# Editing a nanobody against a T9SS sorting domain

The binder covers a patch of strands and an adjoining loop on a Bacteroidota T9SS type A sorting domain-containing protein. This surface mixes nonpolar side chains, positive charges and exposed backbone.

Target sequence: MSDPTTVTQTGIKDDNVAASSVIDEEVSFEIAAYPNPVDGILNVSVRGIEEVDAALYIMDLSGKLISIQEMKTTAVTVDMSSYASGTYMIRYKDVQGRTGSLKITRK

Starting nanobody: QVQLVESGGGLVQPGGSLRLSCAASGFTFSDYNMNWYRQVPGQGLEWVTSILYDGSTEYADSVKGRFTVSRDNPKSTVSLQMNSLKPEDTGVYYCMALNTGEYLIEHWGQGTQVTVSS

Computed backbone of the complex, before any changes:
Amino acid sequence: MSDPTTVTQTGIKDDNVAASSVIDEEVSFEIAAYPNPVDGILNVSVRGIEEVDAALYIMDLSGKLISIQEMKTTAVTVDMSSYASGTYMIRYKDVQGRTGSLKITRK
Amino acid sequence: QVQLVESGGGLVQPGGSLRLSCAASGFTFSDYNMNWYRQVPGQGLEWVTSILYDGSTEYADSVKGRFTVSRDNPKSTVSLQMNSLKPEDTGVYYCMALNTGEYLIEHWGQGTQVTVSS
């Protein structure tokens, strides 16, 4: 019927790194972002996917979409210097429908 | 098993009204911020409105004054009253639930089509 909801686990023991591992029946992959907390430039990377063609959706905790940024390589930067202090969600979604989400604190 | 099921979409003339509903099950609805998003033809996903767990609301500028979001926690439903509809409101409307406590949890519905056309 419907596919199961993607389960996201954030690596809370990692110093300054948020990570989400997604296991799908054919491919496993990981999204990571650092530094977390961030006060300027956030680095976002993906492992387990060779040809990345995705969008990053940046949302606040209410679920409001703040911005969308293309991700065409396995590593990009997100400029969060103008963001207010608080917690945000970064949602990765690629053209094949793979998704993963990270919780990021803007200090 | 979590479900969000949108309903109430359809074809309406410009200036008309529709009321969308989203029925939720499988989670503690009252703890979640609820959102409406829309996928507009030829454009990306667009945020429409939020209604937070405490009942406070926020709206995209393009819908302010025309749309009203509400929630009924005992019935686990969120509704979107859409008035003064315009052709640019055409799209697939998605209900989304977000909880950001210790862990990030998000759920999305399958969508309901709204078409505003004369």
């Amino acid at each position: 019927m419907s596919d199961p909801t993607t389960v996201t686990q954030t690596g809370i023991k990692d110093d300054n790194v948020a990570a989400s591992s997604v296991i799908d029946e054919e491919v496993s992959f990981e999204i990571a972002a650092y530094p977390n907390p961030v006060d300027g430039i956030l680095n976002v990377s993906v492992r387990g996917i060779e040809e990345v063609d995705a969008a990053l959706y940046i949302m606040d905790l209410s679920g409001k979409l703040i911005s969308i940024q293309e991700m065409k390589t396995t590593a990009v930067t997100v400029d969060m210097s103008s963001y207010a202090s608080g917690t945000y969600m970064i949602r990765y979604k690629d053209v094949q429908g793979r998704t993963g989400s990270l919780k990021i604190t803007r200090k | 098993q979590v479900q969000l099921v949108e309903s109430g979409g359809g074809l309406v003339q410009p200036g008309g009204s529709l009321r969308l509903s989203c029925a939720a099950s499988g989670f503690t609805f009252s703890d979640y911020n609820m959102n409406w998003y829309r996928q507009v033809p030829g454009q990306g996903l667009e945020w429409v409105t939020s209604i937070l767990y405490d009942g406070s609301t926020e709206y995209a500028d393009s819908v302010k004054g025309r749309f009203t979001v509400s929630r009924d926690n005992p019935k686990s439903t969120v509704s979107l009253q859409m008035n003064s509809l315009k052709p640019e409101d055409t799209g697939v409307y998605y209900c989304m639930a977000l909880n950001t406590g210790e862990y990030l949890i998000e759920h999305w519905g399958q969508g309901t089509q709204v078409t505003v056309s004369s």

Numbering is sequential along each chain, without an antibody scheme. All structures and binding outcomes here come from computation, not measurement. Each variant is made from and compared with the baseline, the best design so far. Residues belong to the binder unless marked as the target's.

## N33V and T100Y

In CDR1, N33 hydrogen-bonds to target L61's backbone and touches target S62. In CDR3, T100 meets target L61 and makes a backbone hydrogen bond to target K103. What happens when both change?

The variant is predicted to bind far worse, with no reliable placement. Lost hydrogen bonding or tyrosine's bulk could be responsible.

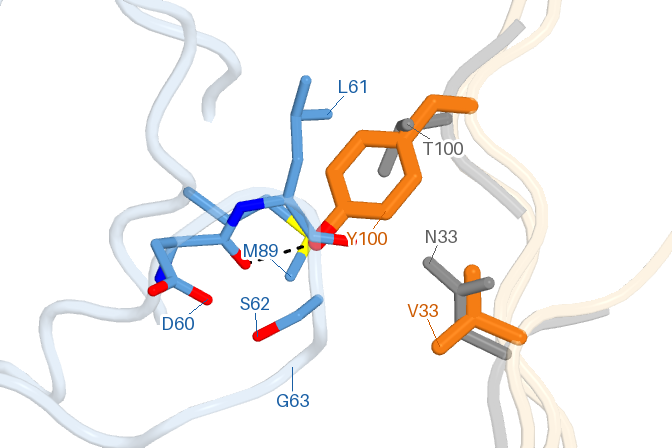
T100Y and N33V near target L61, S62 and M89, with old side chains gray, new ones orange and target residues blue. Here and below, any dashes link polar atoms that lie close in one sampled model; the text counts only contacts that most of the models share.

## Y103G

Y103 in CDR3 makes no lasting target contact. Does removing its ring matter?

Predicted binding is about the same, so the baseline stays. Glycine only grazes target K103, and the ring seems dispensable here.

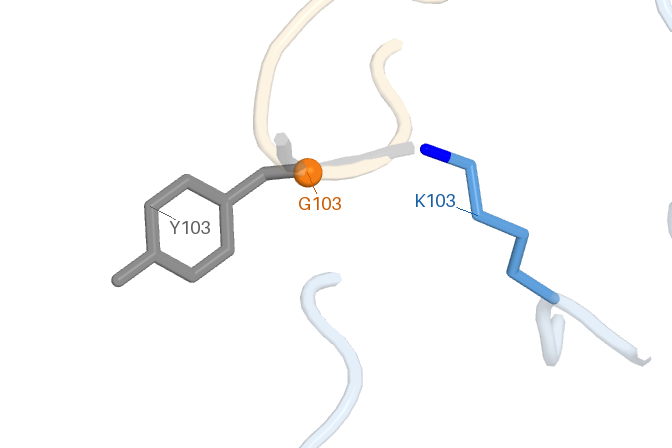
Y103G beside target K103.

## N35Y and E106Q

N35 in CDR1 hydrogen-bonds to target S62's backbone and touches target G63. E106 in CDR3 lies against target M89, forms a salt bridge with target R91 and hydrogen-bonds to target S101. How do tyrosine and glutamine compare?

A much weaker binder is expected, and its position is uncertain. Tyrosine may crowd the target loop, while glutamine lacks the salt bridge's charge.

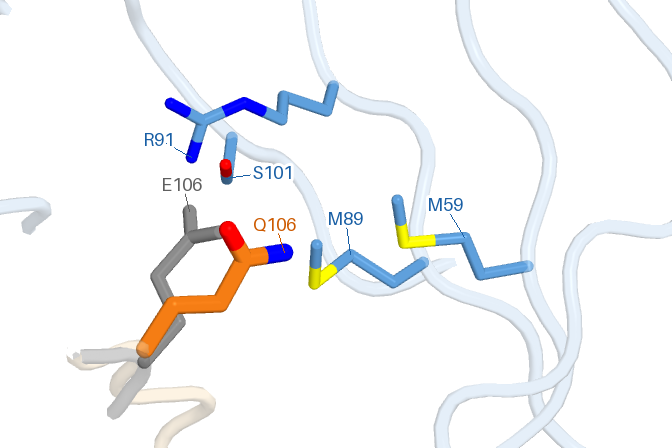
E106Q, overlaid on the earlier pose, near target M89, R91 and S101.

## N33L

What if N33, the backbone partner of target L61, is the only residue to change, becoming leucine?

This variant is predicted to bind far worse and finds no convincing pose. Leucine is similar in size but cannot hydrogen-bond through its side chain, suggesting that the amide matters.

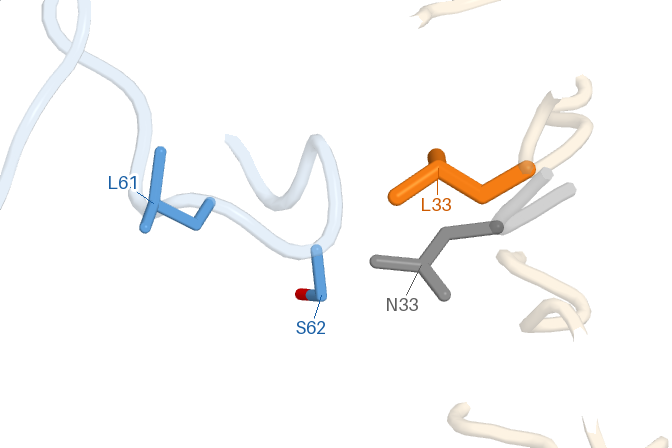
N33L beside target L61 and S62.

## Y53V, G101D and I105T

Y53 in CDR2 and I105 in CDR3 lack steady contacts, while G101 in CDR3 makes a backbone hydrogen bond to target K103. What follows from replacing all three?

Expected binding hardly changes, and the edits are not kept. D101 preserves the bond, and V53 and T105 stay out of steady contact, which probably explains the tolerance.

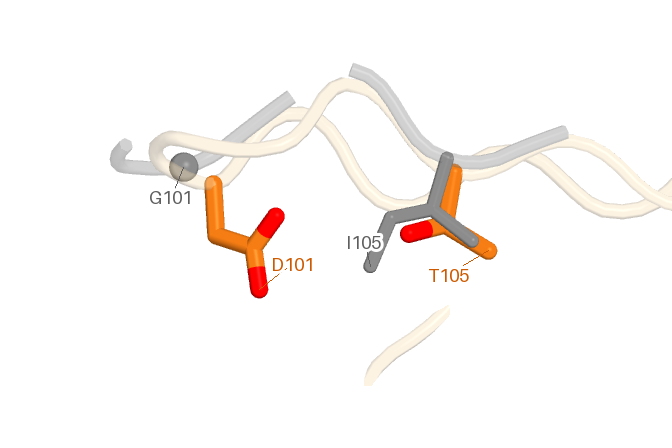
G101D and I105T, with no target residue close enough to draw.

## E106W

E106 pairs its charge with target R91, beside target M89 and S101. How does a large aromatic group fare there?

The design is expected to be a far weaker binder, without a dependable pose. Losing the salt bridge is a likely cause, perhaps compounded by crowding.

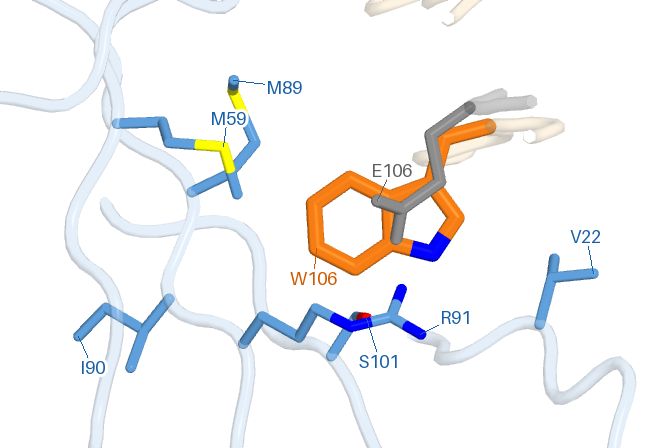
E106W among target M59, M89, R91 and S101.

## T100L

T100 touches target L61 and bonds through backbone to target K103. What does a longer, nonpolar side chain do?

It is predicted to bind better, and T100L joins the baseline. Leucine reaches target L61, T87, Y88, M89 and K103, although L98 loses touch with target L61. Fuller coverage of this largely nonpolar patch plausibly supplies the gain.

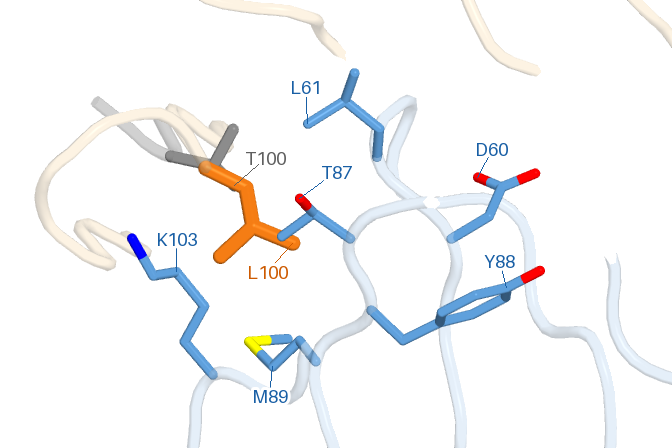
T100L with target L61, T87, Y88, M89 and K103.

## L52V, L98N and L104S

L52 in CDR2 touches target S62. In CDR3, L98 and L104 both meet target M89, and L104 also covers target S101, L102 and K103. What comes of smaller or more polar replacements?

Much worse binding is predicted, with no trustworthy placement. Weakened packing around target M89 is a reasonable explanation, though no single edit can be blamed.

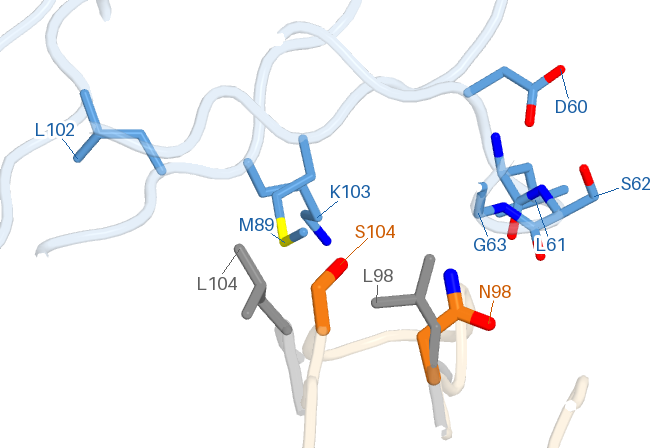
L104S and L98N, overlaid on the earlier pose, near target M89, L102 and K103.

## S50T and L100Y

S50 in CDR2 brushes target S62, G63 and K64, while L100 sits on the patch around target T87 and M89. What if both grow?

The result is expected to be a far weaker binder. The pose shifts: T50 touches target S62, Y100 retains only target L61, and E58 stops packing against target K64. Either larger side chain might displace the nanobody.

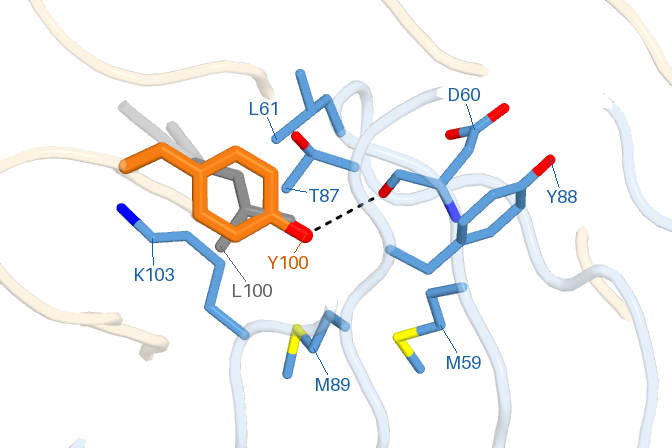
L100Y near target L61, T87 and M89.

## N35Y and L100R

N35 bonds to target S62's backbone, and L100 rests between target L61 and K103. How do tyrosine and arginine serve in their places?

The pair is predicted to bind far worse, leaving the pose unresolved. Tyrosine may disrupt the loop bond, and arginine may be poorly suited to nonpolar surface near a lysine.

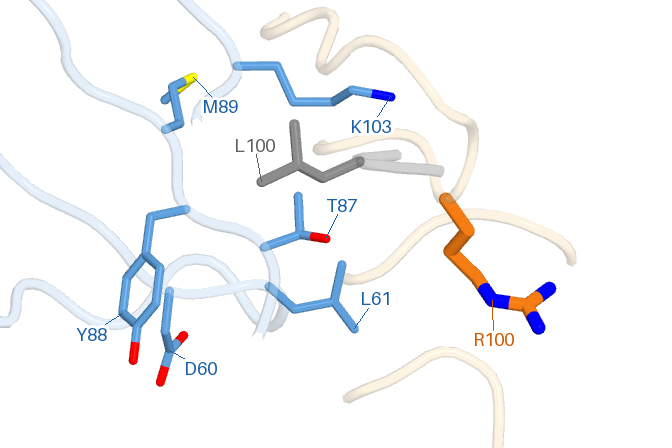
L100R, overlaid on the earlier pose, near target L61, M89 and K103.

## N35R, G101V and Y103M

N35 contacts target S62 and G63. G101 bonds through backbone to target K103, which Y103 only skims. What is the effect of editing them together?

A far weaker binder is expected, with no clear placement. Arginine may be too long to fit against the loop, but N35 never changes alone, so its role remains an inference.

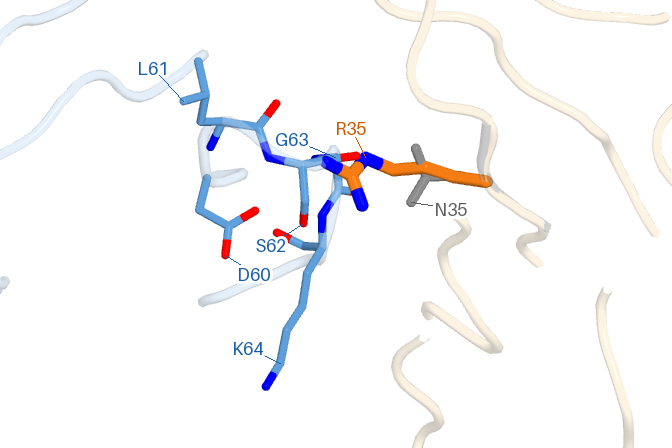
N35R, overlaid on the earlier pose, beside target S62, G63 and K64.

## Y32F and G101D

Y32 in CDR1 has no steady target partner, and G101 has its backbone bond to target K103. Does removing a hydroxyl and adding an acid change anything?

The variant is predicted to bind better, and both edits carry forward. F32 makes no steady contact, D101 keeps the bond, and L100 trades packing against target K103 for a backbone hydrogen bond to it. Aspartate might complement that lysine, but G101D also appears in an earlier neutral variant, so the credit is unclear.

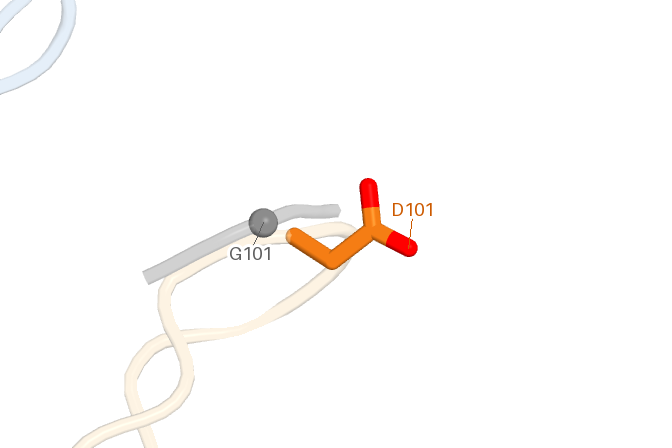
G101D, with no target residue within drawing distance.

## E58Y, Y103N and L104K

E58 in CDR2 forms a salt bridge with target K64. Y103 grazes target Q9 and K103, and L104 covers target M89 and S101 through K103. How does this combination fare?

It is expected to be a weaker binder. None of the new residues holds a steady contact, and D101 loses its bond to target K103. Fresh packing by L98, I105 and E106 apparently cannot offset the lost charge pair and leucine contacts.

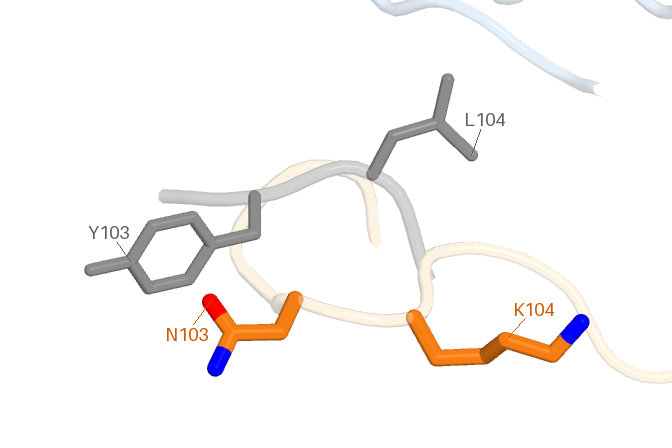
L104K and Y103N, with the old binder overlaid on the new pose and no target residue close enough to draw.

## Y53A, Y103G and I105Y

Y53 and I105 have no lasting contacts, and Y103 lightly touches target Q9 and K103. What happens when two rings go and another arrives?

A stronger binder is expected, and all three edits enter the baseline. G103 makes a backbone hydrogen bond to target K103, while A53 and Y105 have no steady partners. Glycine's flexibility may permit that bond, but Y103G alone is neutral in the starting design, so other edits probably contribute.

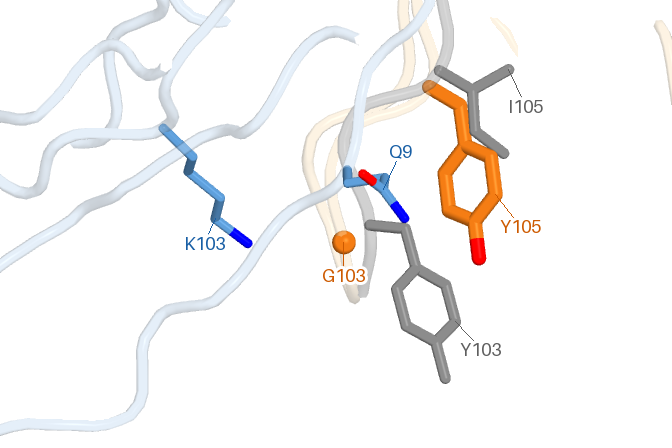
Y103G and I105Y with target Q9 and K103.

## L100Q and E106W

L100 lies against target L61, T87 and M89, and E106 pairs with target R91. What if the first turns polar and the second aromatic?

Binding is predicted to be far worse, and no reliable pose emerges. E106W alone has a similar effect, so this says little about glutamine.

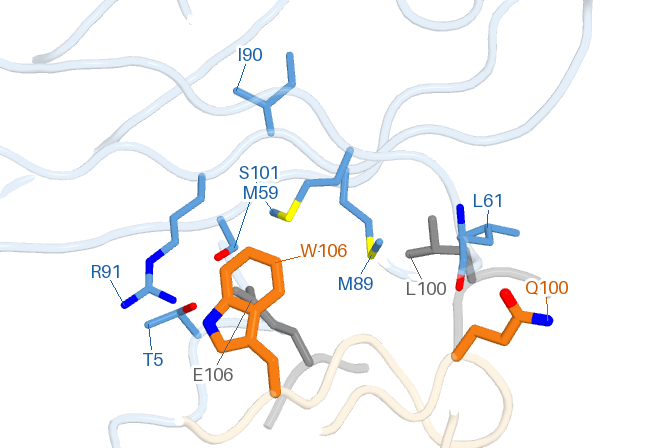
E106W and L100Q near target L61, M89, R91 and S101.

## E106Y

E106 has both a salt bridge to target R91 and a hydrogen bond to target S101. How does tyrosine, neutral but able to hydrogen-bond, compare?

The design is expected to be a much weaker binder. Y106 keeps the bond to target S101 and touches target V7 and M89, but loses target R91. Elsewhere L100 gains target Y88, while W47 loses target L65 and L104 loses target K103. Extra packing seems a poor substitute for the charge pair.

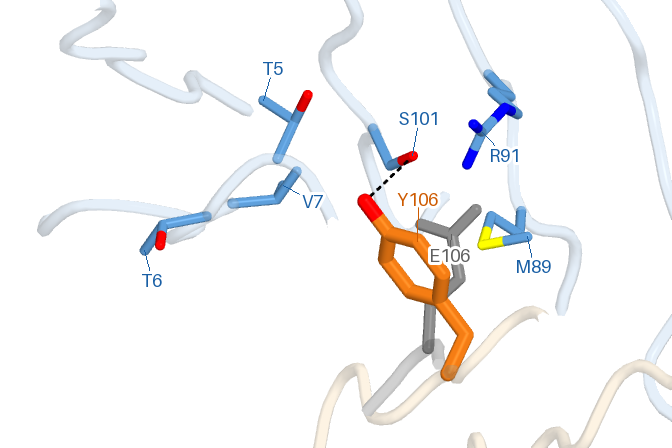
E106Y near target V7, M89, R91 and S101.

## What this target wants from a binder

The best design carries Y32F, Y53A, T100L, G101D, Y103G and I105Y. It is predicted to bind far better than the start, with a confidently modelled interface.

Final sequence: QVQLVESGGGLVQPGGSLRLSCAASGFTFSDFNMNWYRQVPGQGLEWVTSILADGSTEYADSVKGRFTVSRDNPKSTVSLQMNSLKPEDTGVYYCMALNLDEGLYEHWGQGTQVTVSS

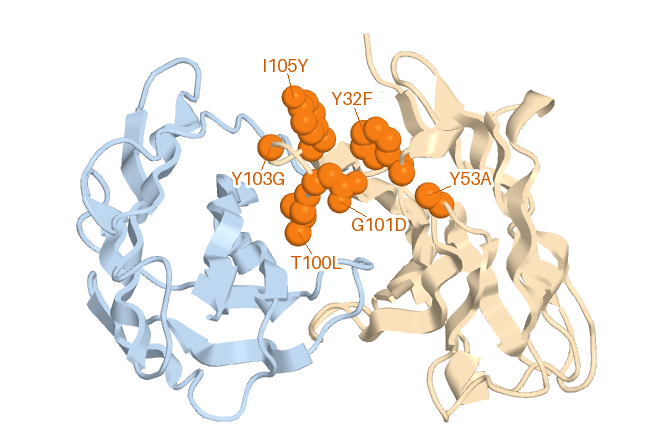
The whole final complex, with the target pale blue, the binder pale orange and side chains that differ from the start as orange spheres.

Along the target loop from L61 to L65, the predictions favor hydrogen bonds to exposed backbone, supplied by compact N33 and N35 and by framework Y37. E58 complements target K64. Framework L45, W47 and W108 add packing, though no variant tests them.

On the strands, they favor leucine at binder position 100, nonpolar L98 and L104 around target M89, and glutamate at 106 facing target R91. CDR3 backbone at 100 and 103 bonds to target K103, while positions 53 and 105 tolerate varied side chains.

The predictions argue most directly against a nonpolar residue at 33 or an aromatic one at 106. Combined edits also caution against bulk at 35, large or polar replacements for L100, and polar ones for L98 and L104.